User: The target is a DUF3850 domain-containing protein, or possibly one domain of it: MCTVHELKIGPMFFSEVLSGNKKAEFRINDREFKCGDFLMLREWEGEYTGNQFIVRITHILEVSNLVSDCSNWVMLSIEPINDQSASVKG
The starting binder is an antibody Fv: VH: QVQLVQSGAEVKKPGASVKVSCKASGYTFTTYPINWVRQAPRQGLEWMGMIRLKSGTTRYAQKFKDRVTMTRDTSTSTVYMELSSLRSEDTAVYYCAREGTYKGISIPFGYWGQGTLVTVSS VL: DIVMTQTPLSLSVTPGQPASISCRSSESLNDELRSLLLYWYLHKPGQPPQLLIYLAEHRFSGVPDRFSGSGSGTDFTLKISRVEAEDVGVYYCMQQINWLSTFGGGTKVEIK

The predicted pose of the binder on its target:
């Protein structure tokens, strides 16, 4: 069973994820992120706006493998959930 | 903990307006939007709209857009829903609701007020 | 607004028998932005609605494993593998896509 992780995201970055321009999240790994898990990105502007968007984690890069001063940081490659691949009867 | 306490039952005549209050406690009032949902007798649940409490920004279901107004008073942690031009089919129990949290994620309508019966009769 | 259509409108079930409730949306919930924001609630008289299933298929806290949700696109199903007396009430599907929430018309489940 894949885990769903809730993360706050600002309106500008939220808009870029929705448009498909933003395909990665740079985060402290304070969770057990795994490939195949989902992110529930919730728009936050000093309050939850009520907008949210679910994406799948496709790849995880431990940034410490590249930069010694970035322990516990990960780059999460993300993609929107597309009905084309998930639809069985649609 | 989280509580949503609503104003008492109301009886109204057709054409009047009603204003229902919802007082929130147990959390930082402005963090989460408040939703309003109603249920008419022998009918299903019907979402009416939501209000963001820091900005005051609202979103209404199309059916109610021209008759509903949602407001808030941050100083008293209270949300209001006003429905105008009442008709008999507006007789219903009106609920305020807030999201809950489960396993670190948002769950819609996790906390509900006790409900407010509004009866519209001639 | 998206319309959520539930069938059947009511079920009368012998205790211990399975039940199945369908929910169909007027638009696909799996479009690029909206995937699995589908939820199932049980509403018993005198109580607030209770969440059963979140994100189409996940059981909420304390929900027995006889309840399962499935589906994608426009078609979603709630199944109760063995109906018990405590399962009586009205079941609603609900979708939430960007600030907008829409409930289905409800399915009344009762014991015969």
């Amino acid at each position: 069973m894949c885990t769903v992780h809730e993360l706050k995201i600002g309106p500008m970055f939220f808009s870029e994820v929705l448009s498909g321009n933003k395909k990665a999240e740079f985060r402290i790994n304070d969770r057990e992120f795994k490939c195949g898990d989902f992110l529930m990105l919730r728009e936050w502007e000093g309050e939850y706006t009520g907008n949210q968007f679910i994406v799948r984690i496709t790849h995880i890069l431990e940034v410490s493998n590249l930069v010694s001063d970035c322990s516990n940081w990960v780059m999460l490659s993300i993609e929107p959930i597309n009905d084309q691949s998930a639809s069985v009867k649609g | 903990q989280v509580q949503l306490v609503q104003s008492g039952a109301e009886v109204k005549k057709p054409g009047a307006s009603v204003k229902v209050s919802c007082k929130a406690s147990g959390y930082t009032f402005t963090t989460y939007p408040i939703n309003w949902v109603r249920q008419a007798p022998r009918q299903g649940l019907e979402w009416m709209g939501m209000i963001r409490l820091k900005s005051g920004t609202t979103r209404y279901a199309q059916k109610f857009k021209d008759r509903v107004t949602m407001t808030r008073d941050t100083s008293t942690s209270t949300v209001y829903m006003e429905l105008s031009s009442l008709r008999s089919e507006d007789t219903a129990v009106y609920y305020c609701a807030r999201e809950g949290t489960y396993k670190g994620i948002s769950i819609p309508f996790g906390y509900w007020g006790q409900g407010t019966l509004v009866t519209v009769s001639s | 607004d998206i319309v959520m259509t539930q069938t059947p409108l009511s079920l009368s079930v012998t205790p211990g028998q399975p039940a199945s409730i369908s929910c169909r949306s007027s638009e696909s919930l799996n479009d690029e932005l909206r995937s699995l924001l589908l939820y199932w609630y049980l509403h018993k008289p005198g109580q607030p609605p209770q969440l059963l299933i979140y994100l189409a298929e996940h059981r909420f806290s304390g929900v027995p494993d006889r309840f399962s949700g499935s589906g994608s696109g426009t078609d979603f199903t709630l199944k109760i593998s063995r109906v018990e007396a405590e399962d009586v009430g009205v079941y609603y599907c609900m979708q939430q896509i960007n600030w907008l929430s829409t409930f289905g018309g409800g399915t009344k489940v009762e014991i015969k």
Where does it sit?

Reply: It lies across target strands carrying V4, E6, M40, R42, F53 and I54, and its heavy chain holds the loop from W44 to T49. Binder residues take H: or L: for the heavy or light chain, target residues have no prefix, and numbering is sequential along each chain. All structures and outcomes here are computed predictions, untested by experiment.

User: H:I105, in CDR-H3, rests against V4 and E6. Briefly: H:I105→L and predicted binding?

Reply: Impairs it severely. The candidate has no reliable docked position, so its contacts are unknown. Leucine matches isoleucine in size but branches farther from the backbone, which suggests that shape matters here. The starting design remains the baseline.

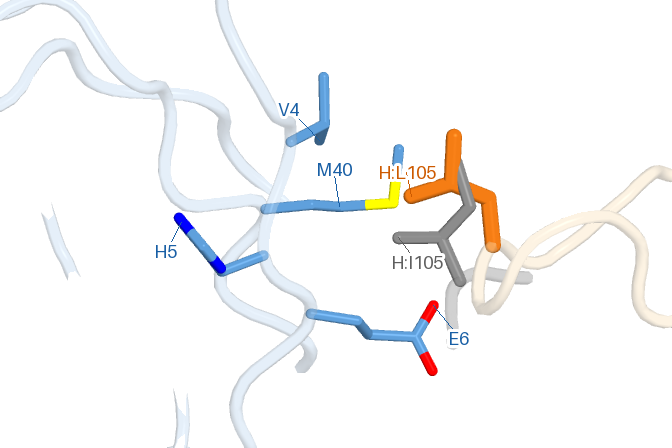
H:I105→L beside V4, H5, E6 and M40, with the old side chain gray, the new one orange and target residues blue. In every panel, a dashed line is a polar contact in that particular model; only those that persist from model to model count as bonds in the text.

User: L:L37 in CDR-L1 contacts I54, and L:Q96 in CDR-L3 grazes Q52. Does L:L37→D/L:Q96→Y strengthen predicted binding?

Reply: No, modelled binding gets far weaker, with no dependable placement on the target, so the baseline stays. A carboxylate beside hydrophobic I54 could be costly, and tyrosine could crowd Q52, but the two effects cannot be separated.

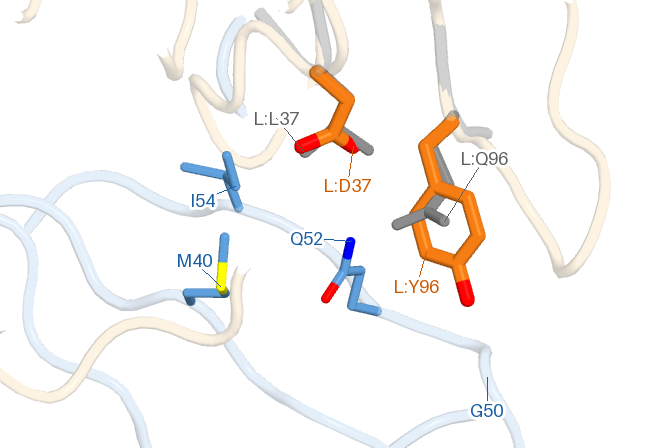
L:L37→D/L:Q96→Y laid onto the baseline pose, with M40, G50, Q52 and I54.

User: L:H58, in CDR-L2, only brushes C2. How does L:H58→N alter the way the binder recognises the target?

Reply: Recognition is predicted to improve, and this candidate becomes the baseline. The asparagine has no steady partner in this model, but the binder shifts and L:E32 comes against I81. The benefit may come from that repositioning, since the local contacts do not explain it.

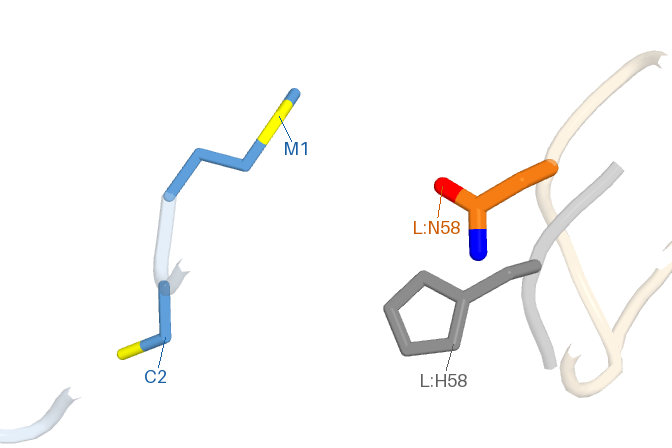
L:H58→N with target residues M1 and C2.

User: In this baseline, L:N30 of CDR-L1 skims N82, Q84 and A86. Does L:N30→Y reduce the expected affinity?

Reply: No, it leaves predicted affinity about as is. The tyrosine finds no lasting contact. The pose moves, bringing L:L37 to Q52, L:L55 to M40 and the L:W99 backbone into a hydrogen bond with N51. Meanwhile L:E32 leaves I81, and hydrogen bonds from H:S106 to E6 and L:N98 to the Q52 backbone disappear. These changes seem to cancel, and the swap is not kept.

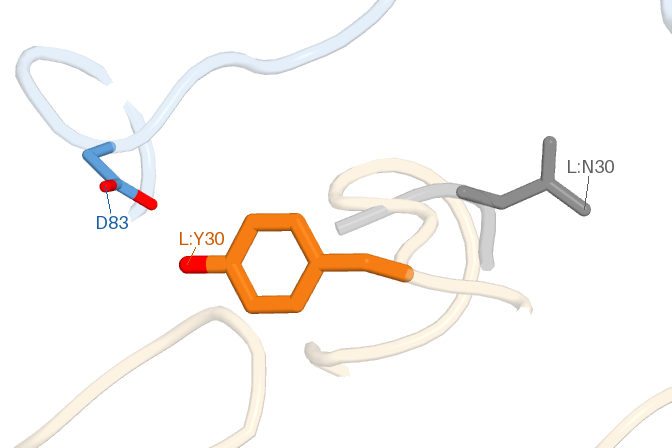
L:N30→Y near D83, with the old binder laid onto the new pose.

User: H:E99, in CDR-H3, forms a salt bridge with R42 but also sits near the like-charged E6. Would H:E99→D be a step backward?

Reply: Yes, predicted binding worsens sharply, and no trustworthy complex emerges. Aspartate keeps the charge but is one methylene shorter, so it may fail to reach R42. The baseline keeps glutamate.

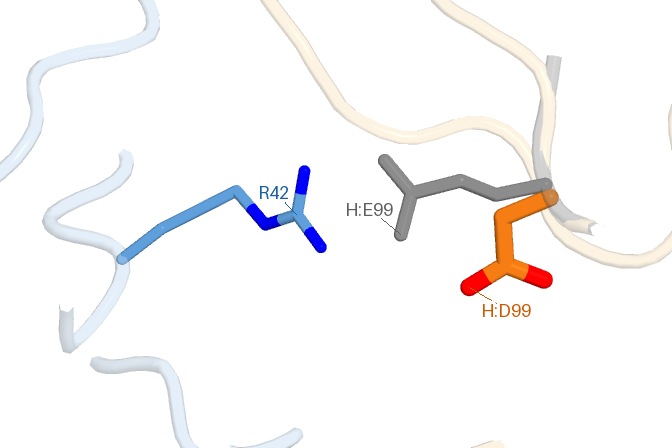
H:E99→D laid onto the baseline pose, beside R42.

User: L:N98, in CDR-L3, lies against N51 and hydrogen-bonds to the backbones of Q52 and S87. Briefly: L:N98→L and predicted binding?

Reply: Improves it, giving a new baseline. Leucine still meets N51 and also reaches the helix residues F14 and L18. As the pose shifts, H:I105 and L:L55 meet M40 and L:E57 hydrogen-bonds to S87, while L:W99 parts from G50 and H:S106 loses a hydrogen bond to E6. Covering the hydrophobic helix patch plausibly outweighs the lost polar bonds.

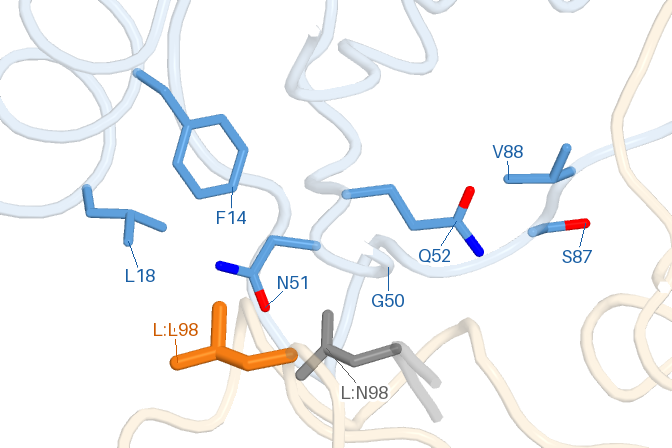
L:N98→L among F14, L18, G50, N51, Q52, S87 and V88.

User: H:Y32, in CDR-H1, leans on Y48. Does H:Y32→W strengthen modelled binding?

Reply: No, binding is predicted to get weaker, so tyrosine stays. Tryptophan still touches Y48, but the binder moves. It gains a salt bridge from L:E32 to R56, a hydrogen bond from H:S106 to E6 and contact between L:L33 and I54. However, H:S106 leaves R42, L:L36 leaves I81 and L:E57 leaves S87. The larger ring may push the whole interface into a poorer fit.

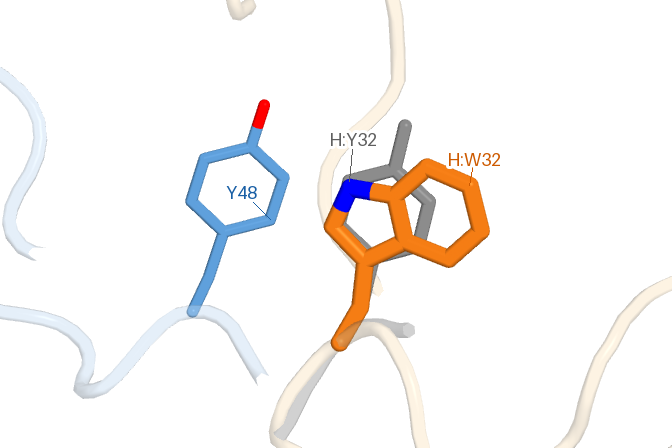
H:Y32→W beside target residue Y48.

User: H:K54, in CDR-H2, runs along G46 and E47, and its backbone hydrogen-bonds to E47. How does H:K54→S alter recognition?

Reply: Predicted recognition worsens greatly, and the baseline stands. Serine keeps the backbone bond and contact with E47 but no longer reaches G46, and L:E57 loses its bond to S87. Lysine probably contributes both length to cover the loop and a positive charge near acidic E45 and E47.

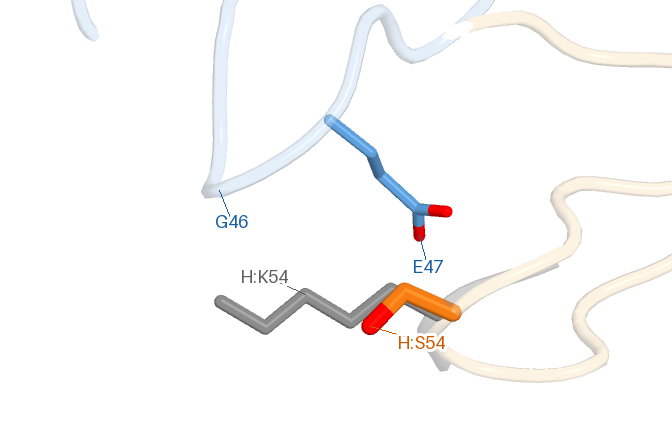
H:K54→S beside G46 and E47.

User: In CDR-L1, L:D31 has no stable target contact and L:S35 just grazes D83. Does L:D31→P/L:S35→A reduce the computed affinity?

Reply: No, it raises predicted affinity, and both swaps enter the baseline. Alanine settles against I81, while proline lightly touches I81 and D83. A small nonpolar group suits I81, and proline may stiffen the loop while removing a negative charge near D83. Neither swap can take the credit alone.

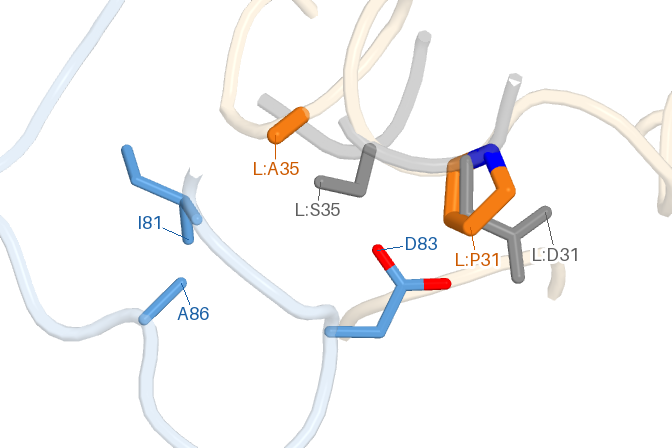
L:D31→P/L:S35→A with I81, D83 and A86.

User: H:S106, in CDR-H3, touches R42 and bonds to E6 through its backbone. L:L98 now contacts F14 and N51. Would H:S106→Q/L:L98→Y be a step backward?

Reply: Yes, modelled binding worsens, and the pair is dropped. Both positions keep their contacts, glutamine adds a hydrogen bond to Q52, and tyrosine reaches L18. Yet L:E32 comes off P80 and L:A35 off I81. Extra bulk at either position may displace CDR-L1, costing more than the local gains return.

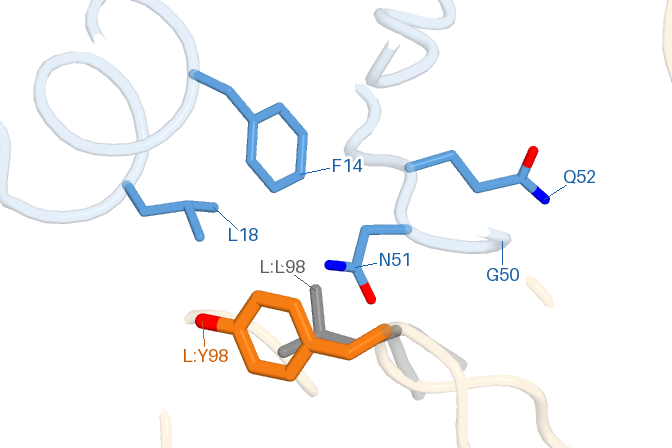
L:L98→Y among F14, L18, G50, N51 and Q52.

User: H:R52, in CDR-H2, forms salt bridges with E45 and E47 and lies against E47 and T49. Briefly: H:R52→Y and predicted binding?

Reply: Impairs it badly, leaving no convincing bound arrangement. Neutral tyrosine cannot replace the charge pairing, which probably anchors the binder on this acidic loop. Arginine stays.

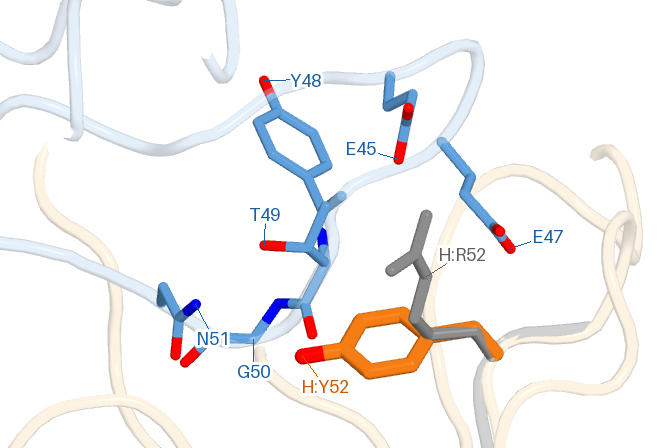
H:R52→Y laid onto the baseline pose, with E45, E47, Y48, T49, G50 and N51.

User: In the current baseline, H:I105 contacts just V4. Does H:I105→L strengthen predicted binding in this setting?

Reply: No, computed binding gets weaker, so isoleucine stays. This time the candidate does dock, with leucine against V4 and E6, but L:E32 loses F53 and P80, and L:A35 loses I81. The changed branching may alter how the binder sits, with effects reaching the light chain.

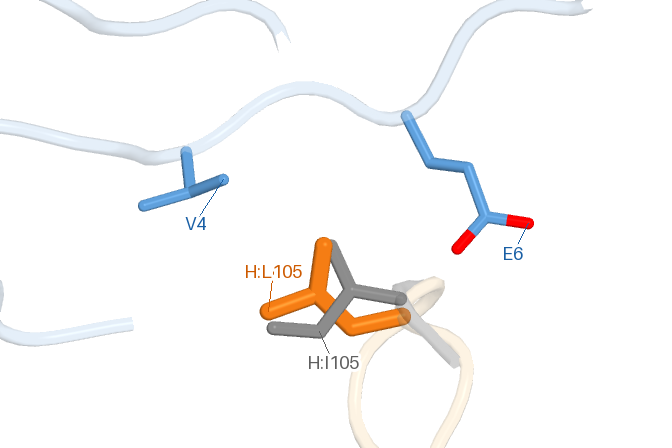
H:I105→L beside V4 and E6.

User: With H:I105 on V4, and L:E32 of CDR-L1 against F53 and P80, how does H:I105→Y/L:E32→W alter recognition?

Reply: Recognition is predicted to worsen greatly, and neither swap is kept. Tyrosine touches V4 and M40, while tryptophan retains F53 but not P80. L:L33 also leaves F53, and both L:A35 and L:L36 leave I81. The large rings may pry CDR-L1 away, though their separate shares are unknown.

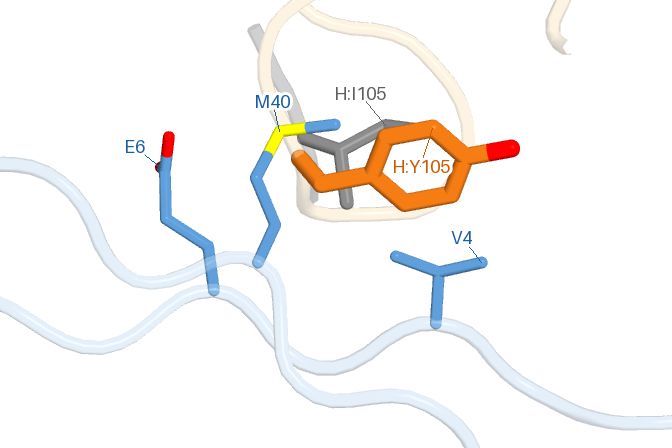
H:I105→Y with V4, E6 and M40.

User: L:E57, in CDR-L2, hydrogen-bonds to S87. Does L:E57→A reduce the expected affinity?

Reply: No, predicted affinity is essentially unchanged, and so the baseline holds. Alanine makes no steady contact, which suggests that the bond to S87 is worth little, perhaps because water can replace it.

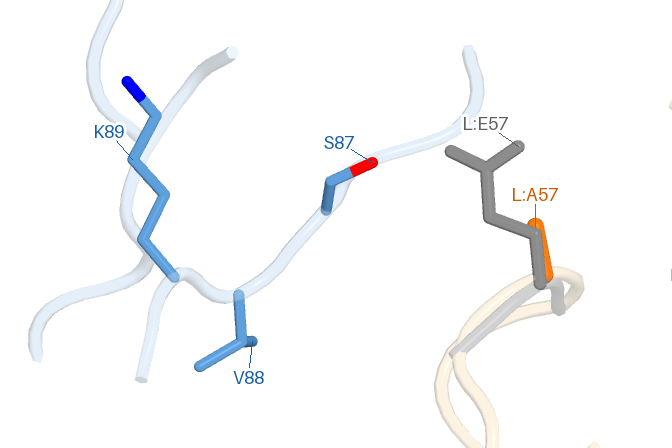
L:E57→A near S87, V88 and K89.

User: Would L:E57→I, replacing that same partner of S87, be a step backward?

Reply: No, in the predictions it is more like standing still. Isoleucine lies against S87 and V88 without a clear benefit. Taken with alanine, this suggests a tolerant position, and the baseline keeps glutamate.

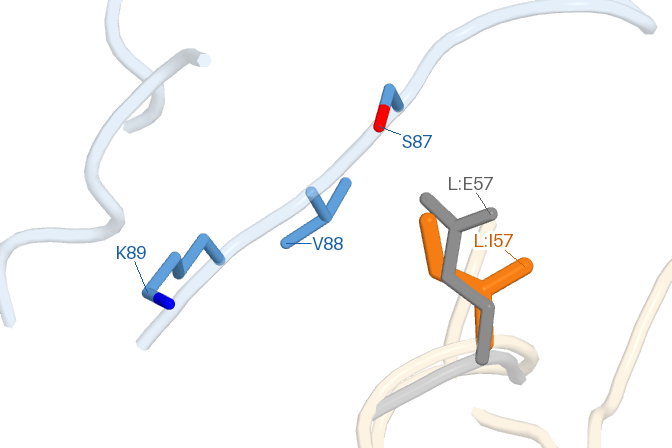
L:E57→I near S87, V88 and K89.

User: Back to H:I105 and its contact with V4. Briefly: H:I105→F and predicted binding?

Reply: Impairs it, so the swap is set aside. Phenylalanine touches V4 and M40. Elsewhere H:K103 bonds to the K89 backbone, L:Y54 meets V88 and L:E57 meets S85, but L:L55 loses M40 and L:A35 loses I81. Every candidate replacing H:I105 fares worse, so its compact, beta-branched shape probably matters more than added surface.

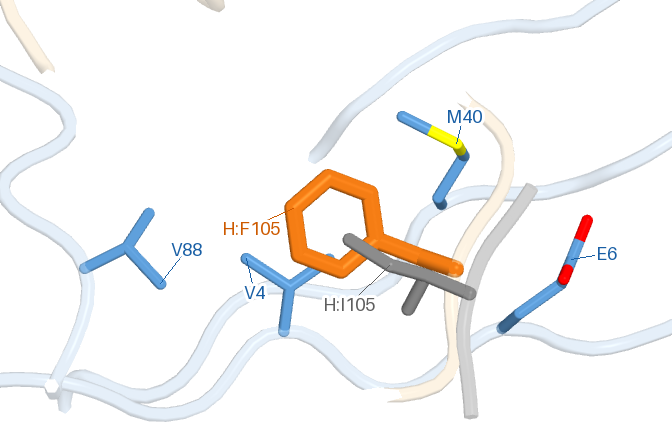
H:I105→F with V4, E6, M40 and V88.

User: Which candidate comes out best overall?

Reply: The one carrying L:D31→P/L:S35→A/L:H58→N/L:N98→L: VH: QVQLVQSGAEVKKPGASVKVSCKASGYTFTTYPINWVRQAPRQGLEWMGMIRLKSGTTRYAQKFKDRVTMTRDTSTSTVYMELSSLRSEDTAVYYCAREGTYKGISIPFGYWGQGTLVTVSS VL: DIVMTQTPLSLSVTPGQPASISCRSSESLNPELRALLLYWYLHKPGQPPQLLIYLAENRFSGVPDRFSGSGSGTDFTLKISRVEAEDVGVYYCMQQILWLSTFGGGTKVEIK
It is predicted to bind far better than the start, with a confidently modelled interface. In this complex L:N58 hydrogen-bonds to the backbones of V88 and G90 and touches K89, while L:R34 forms a salt bridge with D83.

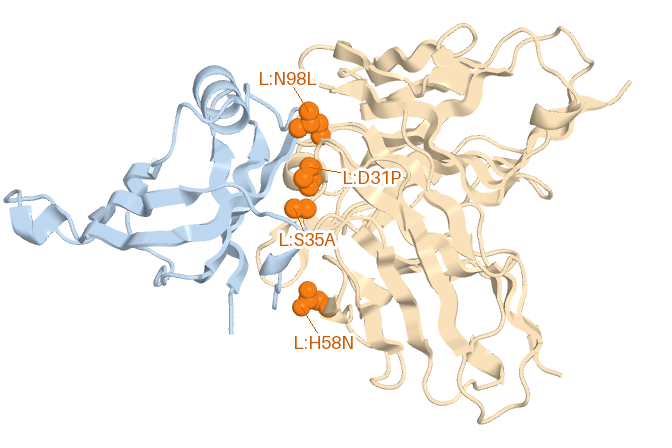
The whole final complex, with the target pale blue, the binder pale orange and side chains that differ from the start as orange spheres.

User: What does this target want from a binder?

Reply: At the acidic loop, the predictions favor long, positive side chains: H:R52 by E45 and E47, and H:K54 along G46 and E47. They prefer tyrosine to tryptophan at H:32, against Y48. On the strands, they favor the full reach of H:E99 to R42 and isoleucine at H:105 against V4.

In the light chain, they favor leucine at L:98 by F14, asparagine at L:58 by the target's tail, and the pair L:P31 and L:A35 near I81. Leucines L:L33, L:L36 and L:L37 cover the hydrophobic surface around F53 and I54. L:57 accepts glutamate, alanine or isoleucine about equally, and tyrosine at L:30 makes little difference.

The predictions argue against shortening or neutralising the charged heavy-chain anchors, reshaping H:I105, or adding bulk that gains local contacts while drawing CDR-L1 away from I81.